Design review: a minibinder against a Bacillales glyoxalase-family protein

The target is a protein from Bacillales in the glyoxalase/bleomycin resistance protein/dioxygenase family, and the sequence shown may be one domain of it. The binder is an 80-residue minibinder.

Target sequence: MEQNKINHVKPVPEGYPTITPYMIIQNAGDAIAFYKKAFGAAESMRITDEDGKIHHAEIRIGSSPVMIVDEFQEFPYIRSPRALGGASVHLYLYVEDVDSLFEQAIAAGAQVLEPLKDHDDGDRRGGLTDPFGHVWWMASRINGDQEAELR
Starting binder sequence: SEAEKLRALVFKAASINRDLAGEYDIESTKAVYNYKKKSAKLVLKAADDGSLAVITLTDEELASPEALEMVRQAWLDMKQ

Here is the predicted structure of the unmutated complex.
Amino acid sequence: MEQNKINHVKPVPEGYPTITPYMIIQNAGDAIAFYKKAFGAAESMRITDEDGKIHHAEIRIGSSPVMIVDEFQEFPYIRSPRALGGASVHLYLYVEDVDSLFEQAIAAGAQVLEPLKDHDDGDRRGGLTDPFGHVWWMASRINGDQEAELR
Amino acid sequence: SEAEKLRALVFKAASINRDLAGEYDIESTKAVYNYKKKSAKLVLKAADDGSLAVITLTDEELASPEALEMVRQAWLDMKQ
């Protein structure tokens, strides 16, 4: 029996929610640079070969990890939206200041899919496509700051 | 296949880096795989002062159950 075991590996790694997006992107290194500019992403992990191809990377957008990989022809299921003709999963961000983030992402190179506006469901929401074929929705809840001020 | 073996080694390196980043105050991690040497150079960056723990593991070392502790020891040696 081992006594005083330290640093036991947890079944769920610290800082990882139950679901983490695993995005496949042609030219993933360029995409990471874009996500830093567009969304203030912080890169936490990058595993490459000596030519710089991304075998696995991770970024954080706010508290959320996102896993990123280049395409690999050796694996038919590791294909990007460009290879597949679109992305069937979209990413949705709730942020403090959606107006600033929306403009920042456009300035970094995203294209408007749906303009930012207030919706009857209580979201101020817009949608963007990134240069790599992924779709990003972003929103702030309407009147959240107003309630904080009234207190 | 060789591609499947490399992908498994990459996931092993990612898992080690993820586990240690959950245990220690690590800002970021890197690894660079060298096809000719059949090895990976792992780099762990401390969040407090930017210090780097660096270790190179062969395919066999990285695949082994000792890999996590080898990388942890490189980190602990750097932080002492």
């Amino acid at each position: 029996m081992e006594q005083n075991k330290i640093n036991h590996v947890k079944p769920v790694p610290e800082g990882y929610p139950t679901i983490t997006p695993y995005m496949i992107i042609q030219n993933a290194g360029d995409a990471i640079a874009f996500y830093k500019k567009a969304f203030g992403a912080a890169e936490s992990m990058r595993i490459t070969d000596e030519d710089g191809k991304i075998h696995h990377a991770e970024i954080r957008i706010g508290s959320s990890p996102v896993m990123i990989v280049d395409e690999f022809q050796e694996f038919p299921y590791i294909r990007s939206p460009r290879a597949l003709g679109g992305a069937s999963v979209h990413l949705y961000l709730y942020v403090e200041d959606v107006d600033s983030l929306f403009e920042q992402a456009i300035a970094a190179g995203a294209q408007v899919l749906e303009p930012l506006k207030d919706h009857d469901d209580g979201d101020r929401r817009g949608g963007l496509t990134d240069p790599f074929g992924h779709v990003w929705w972003m929103a702030s809840r309407i009147n959240g700051d107003q309630e904080a001020e009234l207190r | 296949s060789e591609a499947e073996k490399l992908r498994a080694l990459v996931f092993k390196a990612a898992s080690i880096n993820r586990d240690l980043a959950g245990e220690y105050d690590i800002e970021s991690t890197k690894a660079v795989y060298n096809y000719k040497k059949k090895s990976a150079k792992l780099v762990l960056k401390a969040a407090d002062d930017g210090s780097l723990a660096v270790i190179t593991l062969t395919d066999e070392e990285l695949a082994s159950p000792e890999a996590l502790e080898m990388v942890r020891q490189a980190w602990l040696d750097m932080k002492q």

Every structure, contact and binding outcome here is computed; none of it is measured in an experiment.

The starting design meets the target mainly through its first helix and its first strand. On the helix, A3, E4 and R7 pack around F75 of the target, L6 and V10 lie against H55, and V10 also covers I47. Further along, A14 packs on H56 and N17 on M45, while R18 reaches P13 and Y16 and forms a salt bridge with E58. The strand runs beside the target's S44 to E50 segment, where binder residues T29, A31 and Y33 make backbone-to-backbone hydrogen bonds. Just past the strand, Y35 sits by D49 and E50. The target surface is therefore mixed: greasy at M45, I47 and F75, acidic at E43, D49, E50 and E58. The starting design is the first current lead, and each mutant below is compared with the lead of its moment.

The first mutant is K30S. K30 is on the binder's strand, and its side chain makes only slight contact with R46 of the target. For the K30S variant, we'd expect binding to be on par with the current lead's, so the lead stays as it is. S30 makes the same slight contact. The edit takes a positive charge away from the neighborhood of another, but a side chain so loosely engaged probably has little influence either way.

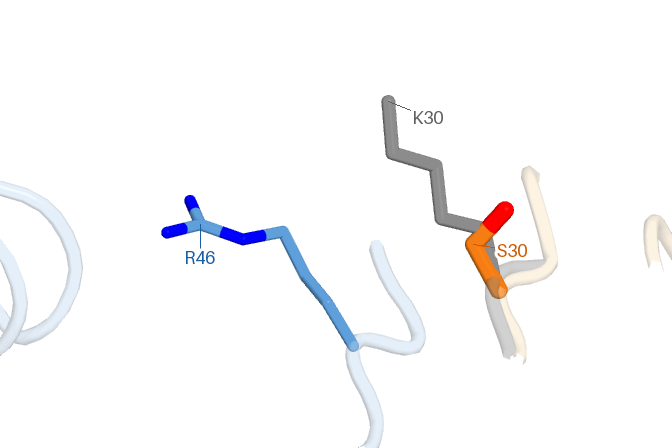
K30S in close-up, with the old side chain in gray, the new one in orange and the target's R46 in blue. Dashes in these pictures mark polar contacts in a single prediction; some don't hold up in repeat predictions, and the text doesn't count them.

Next is E27Q, at the start of the same strand. E27 lightly touches E43 and S44 of the target. In the E27Q variant, the binder's predicted hold on the target is essentially unchanged, and the lead is kept. Q27 has the same light contacts. Elsewhere K30 now packs on R46, while F11 no longer packs on Y22. Losing a negative charge near E43 might be expected to help, but the contact is probably too slight for that to show.

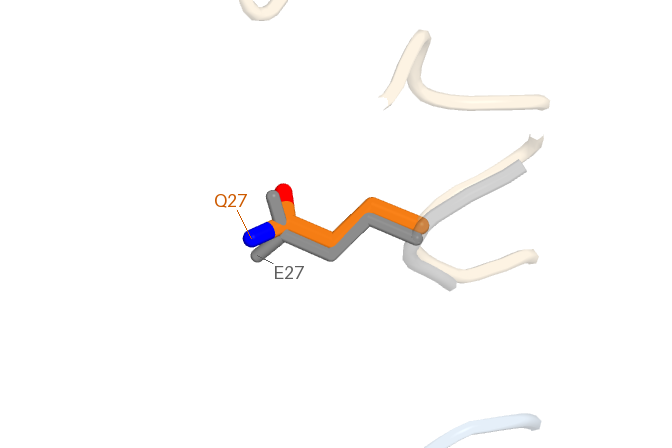
E27Q in close-up; no target residue is close enough to be drawn.

The third mutant joins two helix edits, V10Q+N17V. V10 packs on I47 and H55 of the target, and N17 packs on M45. V10Q+N17V vs. the current lead: predicted weaker, so neither edit is carried forward. Q10 still packs on H55 but no longer on I47, while V17 keeps M45. R18 also exchanges its hydrogen bond to Y16 for one to H56. A polar side chain beside greasy I47 is a plausible cause, though the pair doesn't show which edit matters.

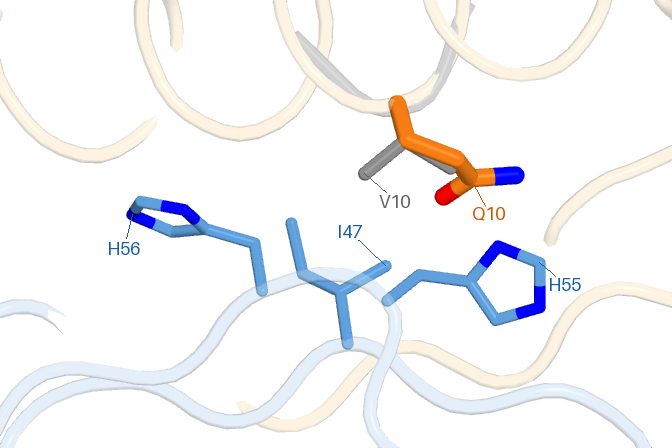
V10Q in close-up, with I47, H55 and H56 of the target.

The A31I mutant enlarges a small side chain in the middle of the strand. A31 packs on I47, and its backbone is hydrogen-bonded to the backbones of R46 and T48. Given A31I, the variant is expected to equal the current lead in binding the target, and the lead stands. I31 keeps all of those contacts, and the only listed change is that R18 loses its hydrogen bond to Y16. The added bulk brings no new target contact, which may be why it brings no predicted gain.

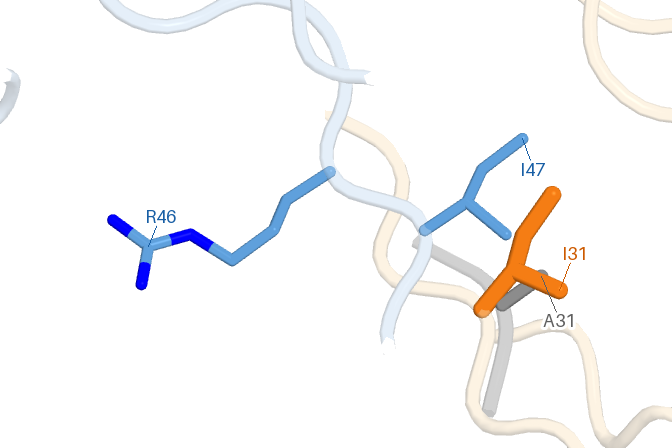
A31I in close-up, with R46 and I47 of the target.

The next mutant is V10P+Y35D. V10 covers I47 and H55 from the helix. Y35, in the loop after the strand, packs on D49, hydrogen-bonds to it through its side chain, and makes a backbone hydrogen bond to E50. The binder is changed by V10P+Y35D, and what is predicted to follow for binding is severe impairment; the lead is unchanged. P10 keeps H55 but loses I47, and D35 has no steady target contact. A3 loses E74 and E4 loses F75, while L6 picks up F72 and E74 and R18 bonds to H56. Proline tends to disrupt a helix, which could explain the shifts along it, but the share owed to Y35D is unknown.

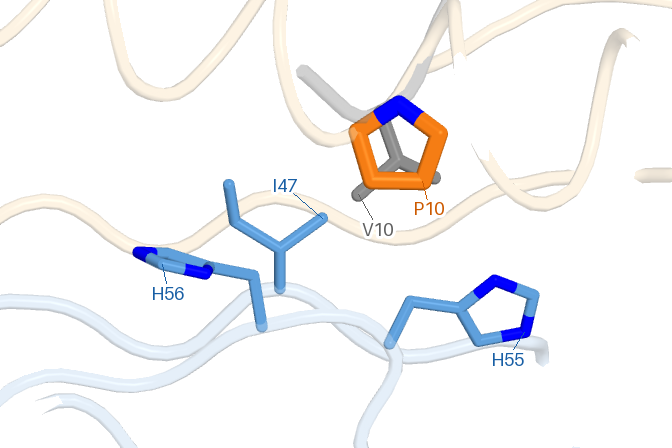
V10P in close-up, from the V10P+Y35D mutant, with I47, H55 and H56 of the target.

V10P is then made alone, again replacing the valine that packs on I47 and H55. The binder bearing V10P is predicted to stick to the target far worse than the current lead, which remains in place. P10 itself still packs on both I47 and H55. The losses are at its helix neighbors: A3 and E4 no longer pack on F75, nor F11 on Y22. A helix disturbed by proline would fit this pattern, and this one edit is enough for a large predicted loss.

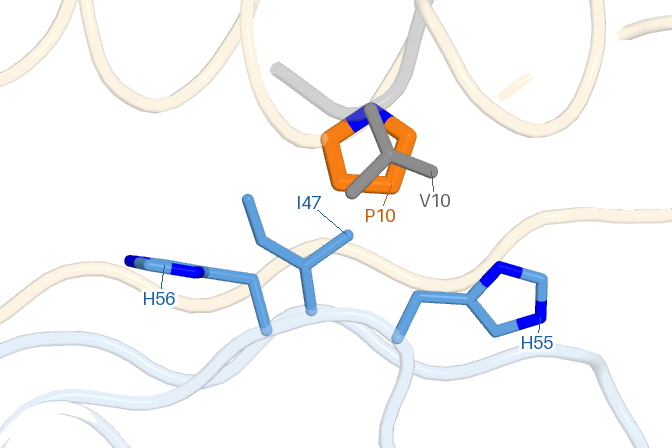
V10P in close-up, as a single edit, with I47, H55 and H56 of the target.

The E4Q mutant works near the front of the helix, where E4 packs on F75 of the target. For the E4Q variant, we'd expect binding to be level with the current lead's, so the lead is retained. Q4 packs on F75 just as E4 does. The two side chains are close in size, and E4 has no charged partner on the target to lose, so a neutral result is reasonable.

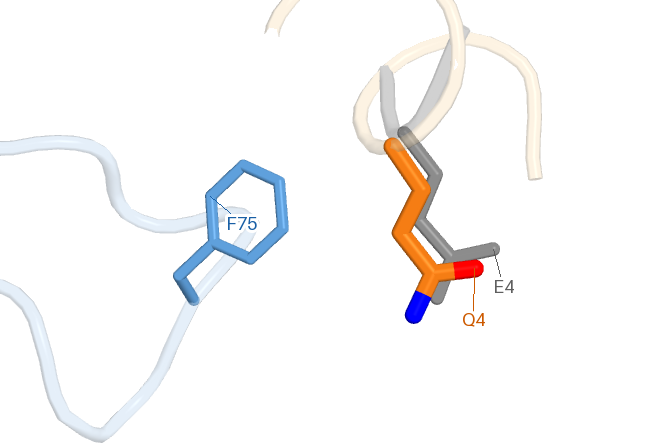
E4Q in close-up, with F75 of the target.

K30S returns in the next mutant, K30S+Y35K, joined to an edit at the loop position. As before, K30 only grazes R46. Y35 packs on D49 with a side-chain hydrogen bond to it, and its backbone hydrogen-bonds to E50. In the K30S+Y35K variant, the binder's hold on the target is predicted to be stronger, and the mutant becomes the current lead. K35 packs on D49 and forms a salt bridge with it, although the backbone bond to E50 is no longer listed. Since K30S alone is predicted neutral, the lysine's positive charge opposite acidic D49 is the likely source of the gain, though Y35K isn't tried by itself.

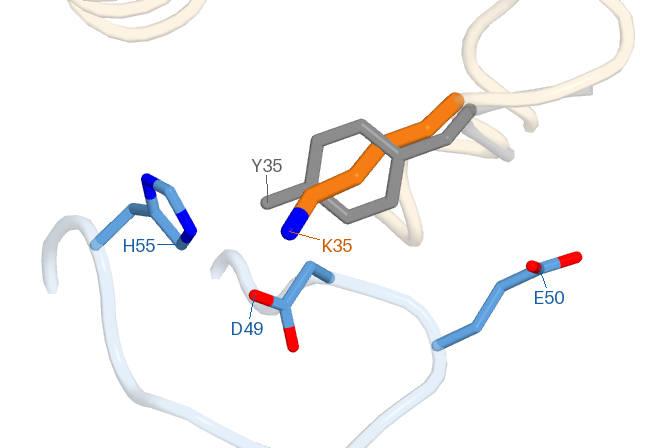
Y35K in close-up, from the K30S+Y35K mutant, with D49, E50 and H55 of the target.

From here each mutant carries S30 and K35 unless it edits them. R7L+A14I changes two helix positions: R7 packs on F75 of the target, and A14 packs on H56. R7L+A14I vs. the current lead: predicted far weaker, and both edits are dropped. L7 still packs on F75 and I14 still packs on H56, but K35 loses its salt bridge with D49. One possibility is that the bulkier isoleucine crowds a spot that suits alanine; the two edits aren't separated.

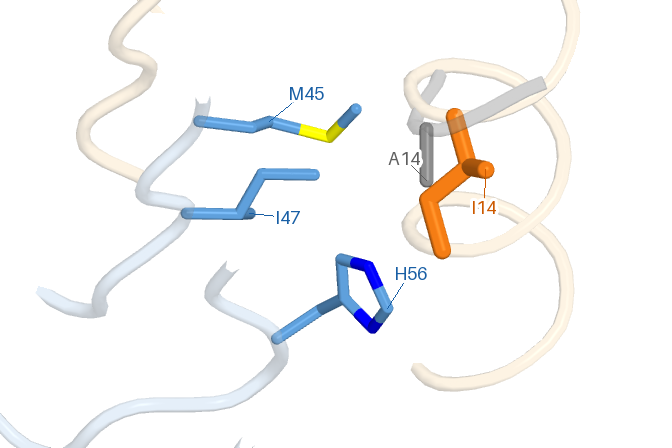
A14I in close-up, from the R7L+A14I mutant, with M45, I47 and H56 of the target.

E4D+L6H also pairs two helix edits. E4 packs on F75 and L6 packs on H55. Given E4D+L6H, the variant is expected to fall short of the current lead in binding the target, and the lead holds. D4, with its shorter side chain, now only brushes F75, and H6 has no steady contact with the target. The K35 salt bridge with D49 is missing too. Weaker packing at the front of the helix is a fair explanation, but either edit could be responsible.

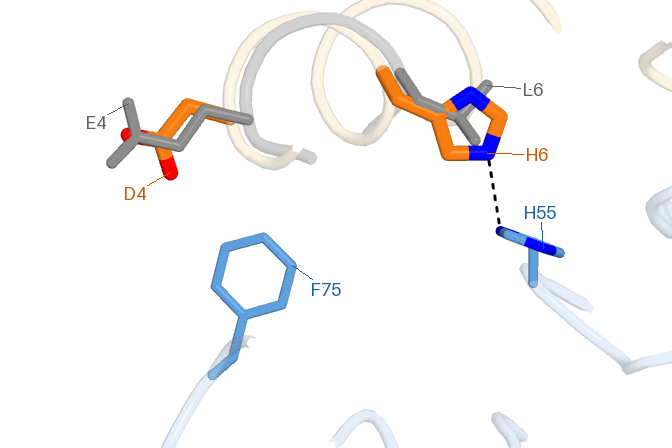
E4D and L6H in close-up, with H55 and F75 of the target.

The mutant F11L+R18E comes next. F11 has slight contact with Y22 and H56 of the target. R18 packs on P13 and Y16, hydrogen-bonds to H56, and forms a salt bridge with E58. The binder is changed by F11L+R18E, and the predicted consequence for binding is no net effect, so the lead is not replaced. L11 keeps the same slight contacts. E18 packs on Y16 and E58, placing two negative charges close together, and R7 gains packing on I78. The contacts don't explain why such a charge reversal appears to cost nothing.

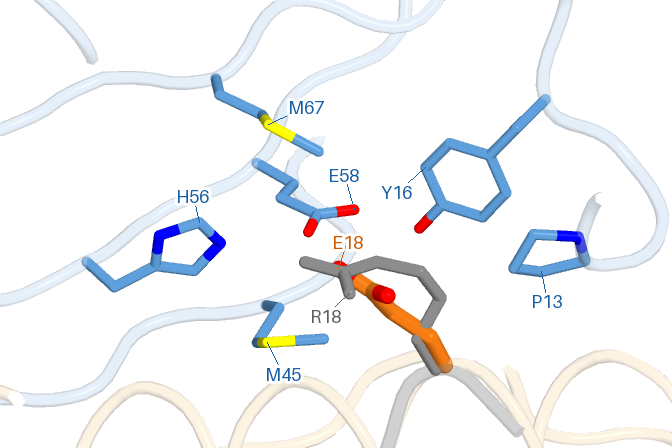
R18E in close-up, from the F11L+R18E mutant, with P13, Y16, M45, H56, E58 and M67 of the target.

V10R puts a long, charged side chain where V10 packs on I47 and H55. The binder bearing V10R is predicted to stick to the target much worse than the current lead, and the edit is not kept. R10 forms a salt bridge with D49 and both packs on and hydrogen-bonds to H55, but the packing on I47 is gone. The new polar contacts evidently don't compensate in the prediction, perhaps because this position needs a compact, greasy side chain against I47.

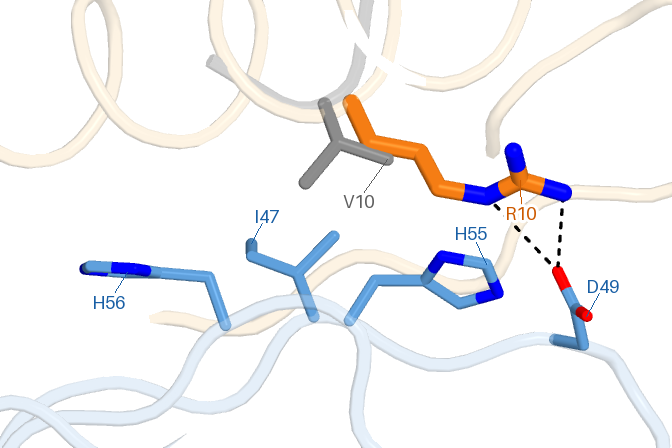
V10R in close-up, with I47, D49, H55 and H56 of the target.

R7W+R18I replaces two arginines on the helix. R7 packs on F75; R18 packs on P13 and Y16, with its hydrogen bond to H56 and salt bridge with E58. For the R7W+R18I variant, we'd expect binding to be far weaker than the current lead's, which is kept. W7 packs on V69, F72 and F75, more than R7 covers, and I18 retains P13 and Y16 but has neither polar bond. Those lost bonds are a weak explanation, since R18E also lacks them in a mutant predicted to be level. The contacts leave this large drop unexplained.

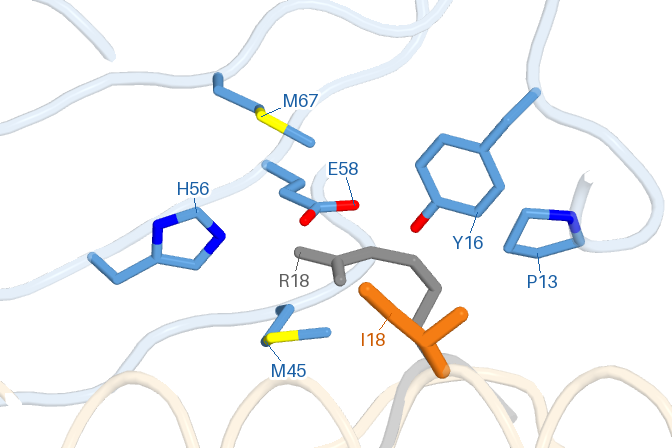
R18I in close-up, from the R7W+R18I mutant, with P13, Y16, M45, H56, E58 and M67 of the target.

E4F returns to the position that packs on F75, this time with an aromatic side chain. In the E4F variant, the binder's hold on the target is predicted to be unchanged, so the lead carries on. F4 packs on F75 as E4 does. Aromatic against aromatic is favorable chemistry in general, but here it replaces a contact that already exists, which may be why nothing is gained.

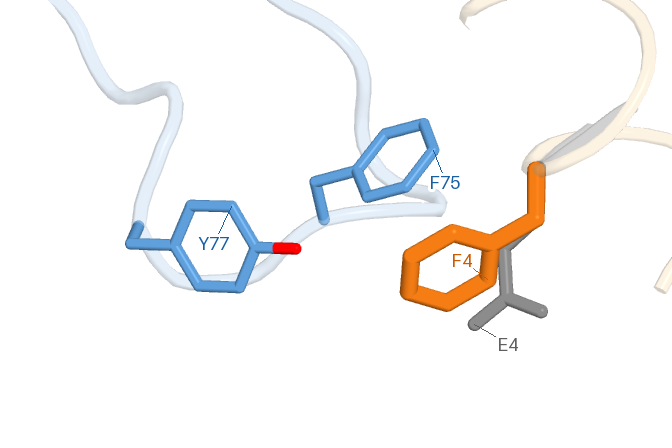
E4F in close-up, with F75 and Y77 of the target.

E4Y+R18M edits both ends of the helix's contact surface. E4 packs on F75, while R18 packs on P13 and Y16, hydrogen-bonds to H56 and pairs with E58. E4Y+R18M vs. the current lead: predicted weaker, and the lead survives. Y4 only skims F75; M18 still packs on P13 and Y16 but loses the two polar bonds. The poorer contact with F75 may contribute, though the pair leaves the cause open.

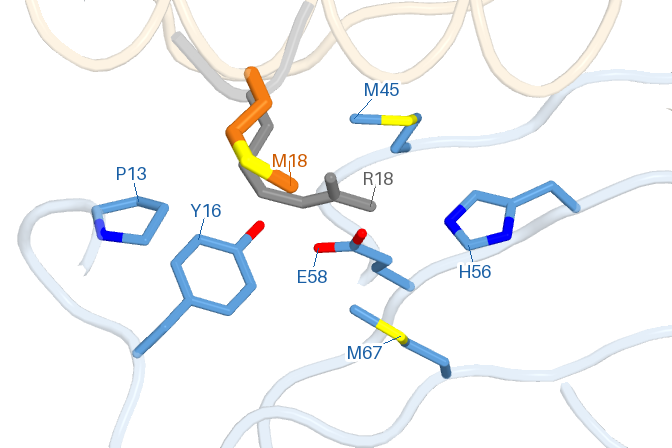
R18M in close-up, from the E4Y+R18M mutant, with P13, Y16, M45, H56, E58 and M67 of the target.

L6V+A14N trims one helix side chain and adds a polar one. L6 packs on H55, and A14 packs on H56. Given L6V+A14N, the variant is expected to fall far short of the current lead in binding the target, and neither edit is adopted. V6, being shorter, has only slight contact with H55. N14 packs on M45, I47 and H56, while N17 loses M45 and K35 loses its salt bridge with D49. A polar amide set against greasy M45 and I47 may be unfavorable, but the two edits can't be told apart.

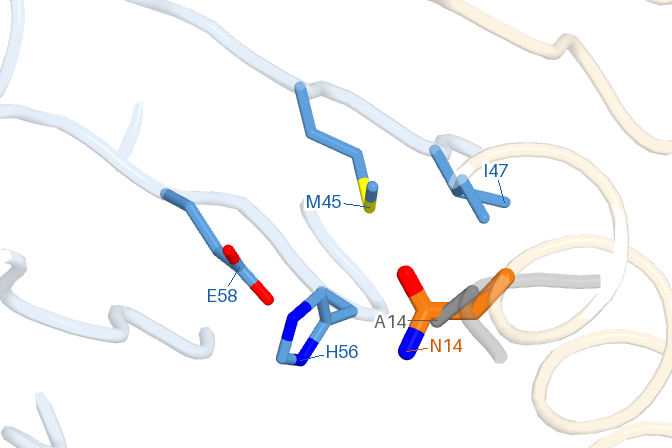
A14N in close-up, from the L6V+A14N mutant, with M45, I47, H56 and E58 of the target.

N17Q+S30R touches the helix and the strand together. N17 packs on M45, and S30 only grazes R46. The binder is changed by N17Q+S30R, and the prediction for binding is no net effect; the lead is unaltered. Q17 has just slight contact with M45 and I47. R30 forms a salt bridge with E43 and packs on R46, whose like charge lies close by. The attraction to E43 and the repulsion from R46 may largely offset each other.

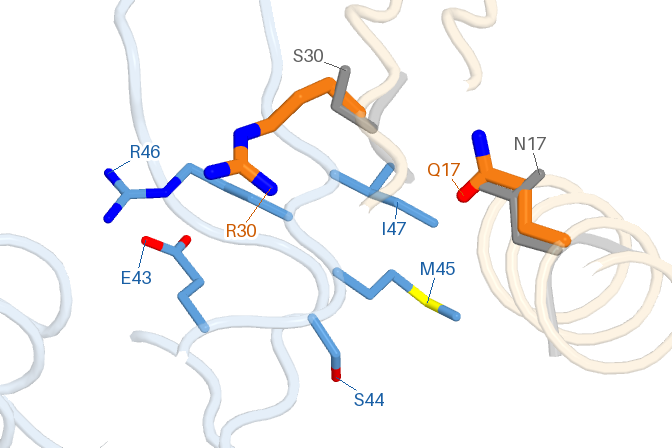
S30R and N17Q in close-up, with E43, S44, M45, R46 and I47 of the target.

The N17F mutant changes the same helix position alone, where N17 packs on M45. The binder bearing N17F is predicted to stick to the target better than the current lead, and it becomes the new lead. F17 packs on both M45 and I47. A14 now packs on M45 as well, while S28 no longer packs on S44. A large, greasy aromatic ring covering two greasy target residues is the likely reason.

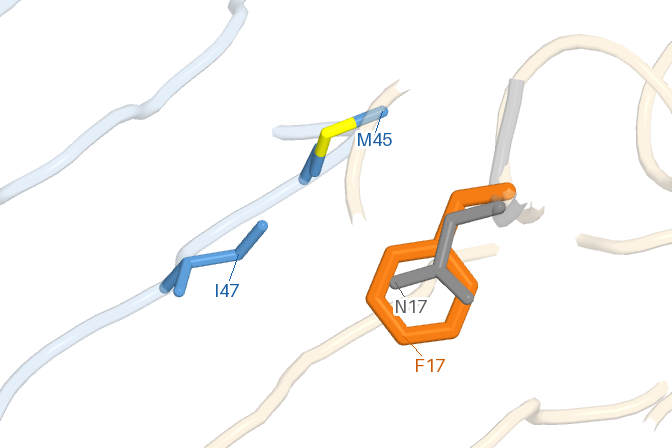
N17F in close-up, with M45 and I47 of the target.

That mutant is the overall best: the starting design with N17F+K30S+Y35K. It is predicted to bind far more strongly than the start, and its modelled interface is confident.

Final binder sequence: SEAEKLRALVFKAASIFRDLAGEYDIESTSAVYNKKKKSAKLVLKAADDGSLAVITLTDEELASPEALEMVRQAWLDMKQ

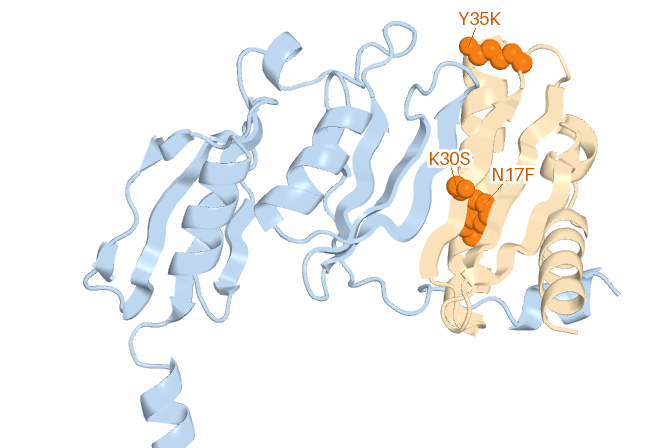
The whole final complex, with the target in pale blue, the binder in pale orange and the side chains that differ from the start as orange spheres.

What this target wants, as far as the predictions show, is a binder helix with a greasy face over M45, I47 and H55, beside a strand paired with S44 to E50. Position 10 gives the firmest lesson. Valine suits it; proline and arginine each bring a large predicted loss alone, and glutamine appears in a weaker pair. Position 17 favors a large aromatic such as phenylalanine, which reaches M45 and I47. Valine and glutamine there come only in pairs that bring no gain.

Position 35 favors a positive side chain facing D49, with lysine the likely source of the gain in its pair. At position 4, glutamate, glutamine and phenylalanine all pack on F75 and are predicted equal; aspartate and tyrosine lose most of that contact in weaker pairs. Leucine at 6 and alanine at 14 are worth keeping, since every mutant that changes them is predicted weaker, though always with a second edit. The same caution covers R7. R18 is less clear: its salt bridge with E58 looks sensible, yet glutamate there is tolerated alongside F11L, while isoleucine and methionine appear in weaker pairs.

On the strand, the backbone bonds of T29, A31 and Y33 persist in the best design and deserve protection. Side chains at 27, 30 and 31 seem to matter little in the variants tried. The predictions favor spending effort on greasy cover for M45 and I47 and on positive charge near D49, and avoiding helix breakers or polar and charged replacements at position 10.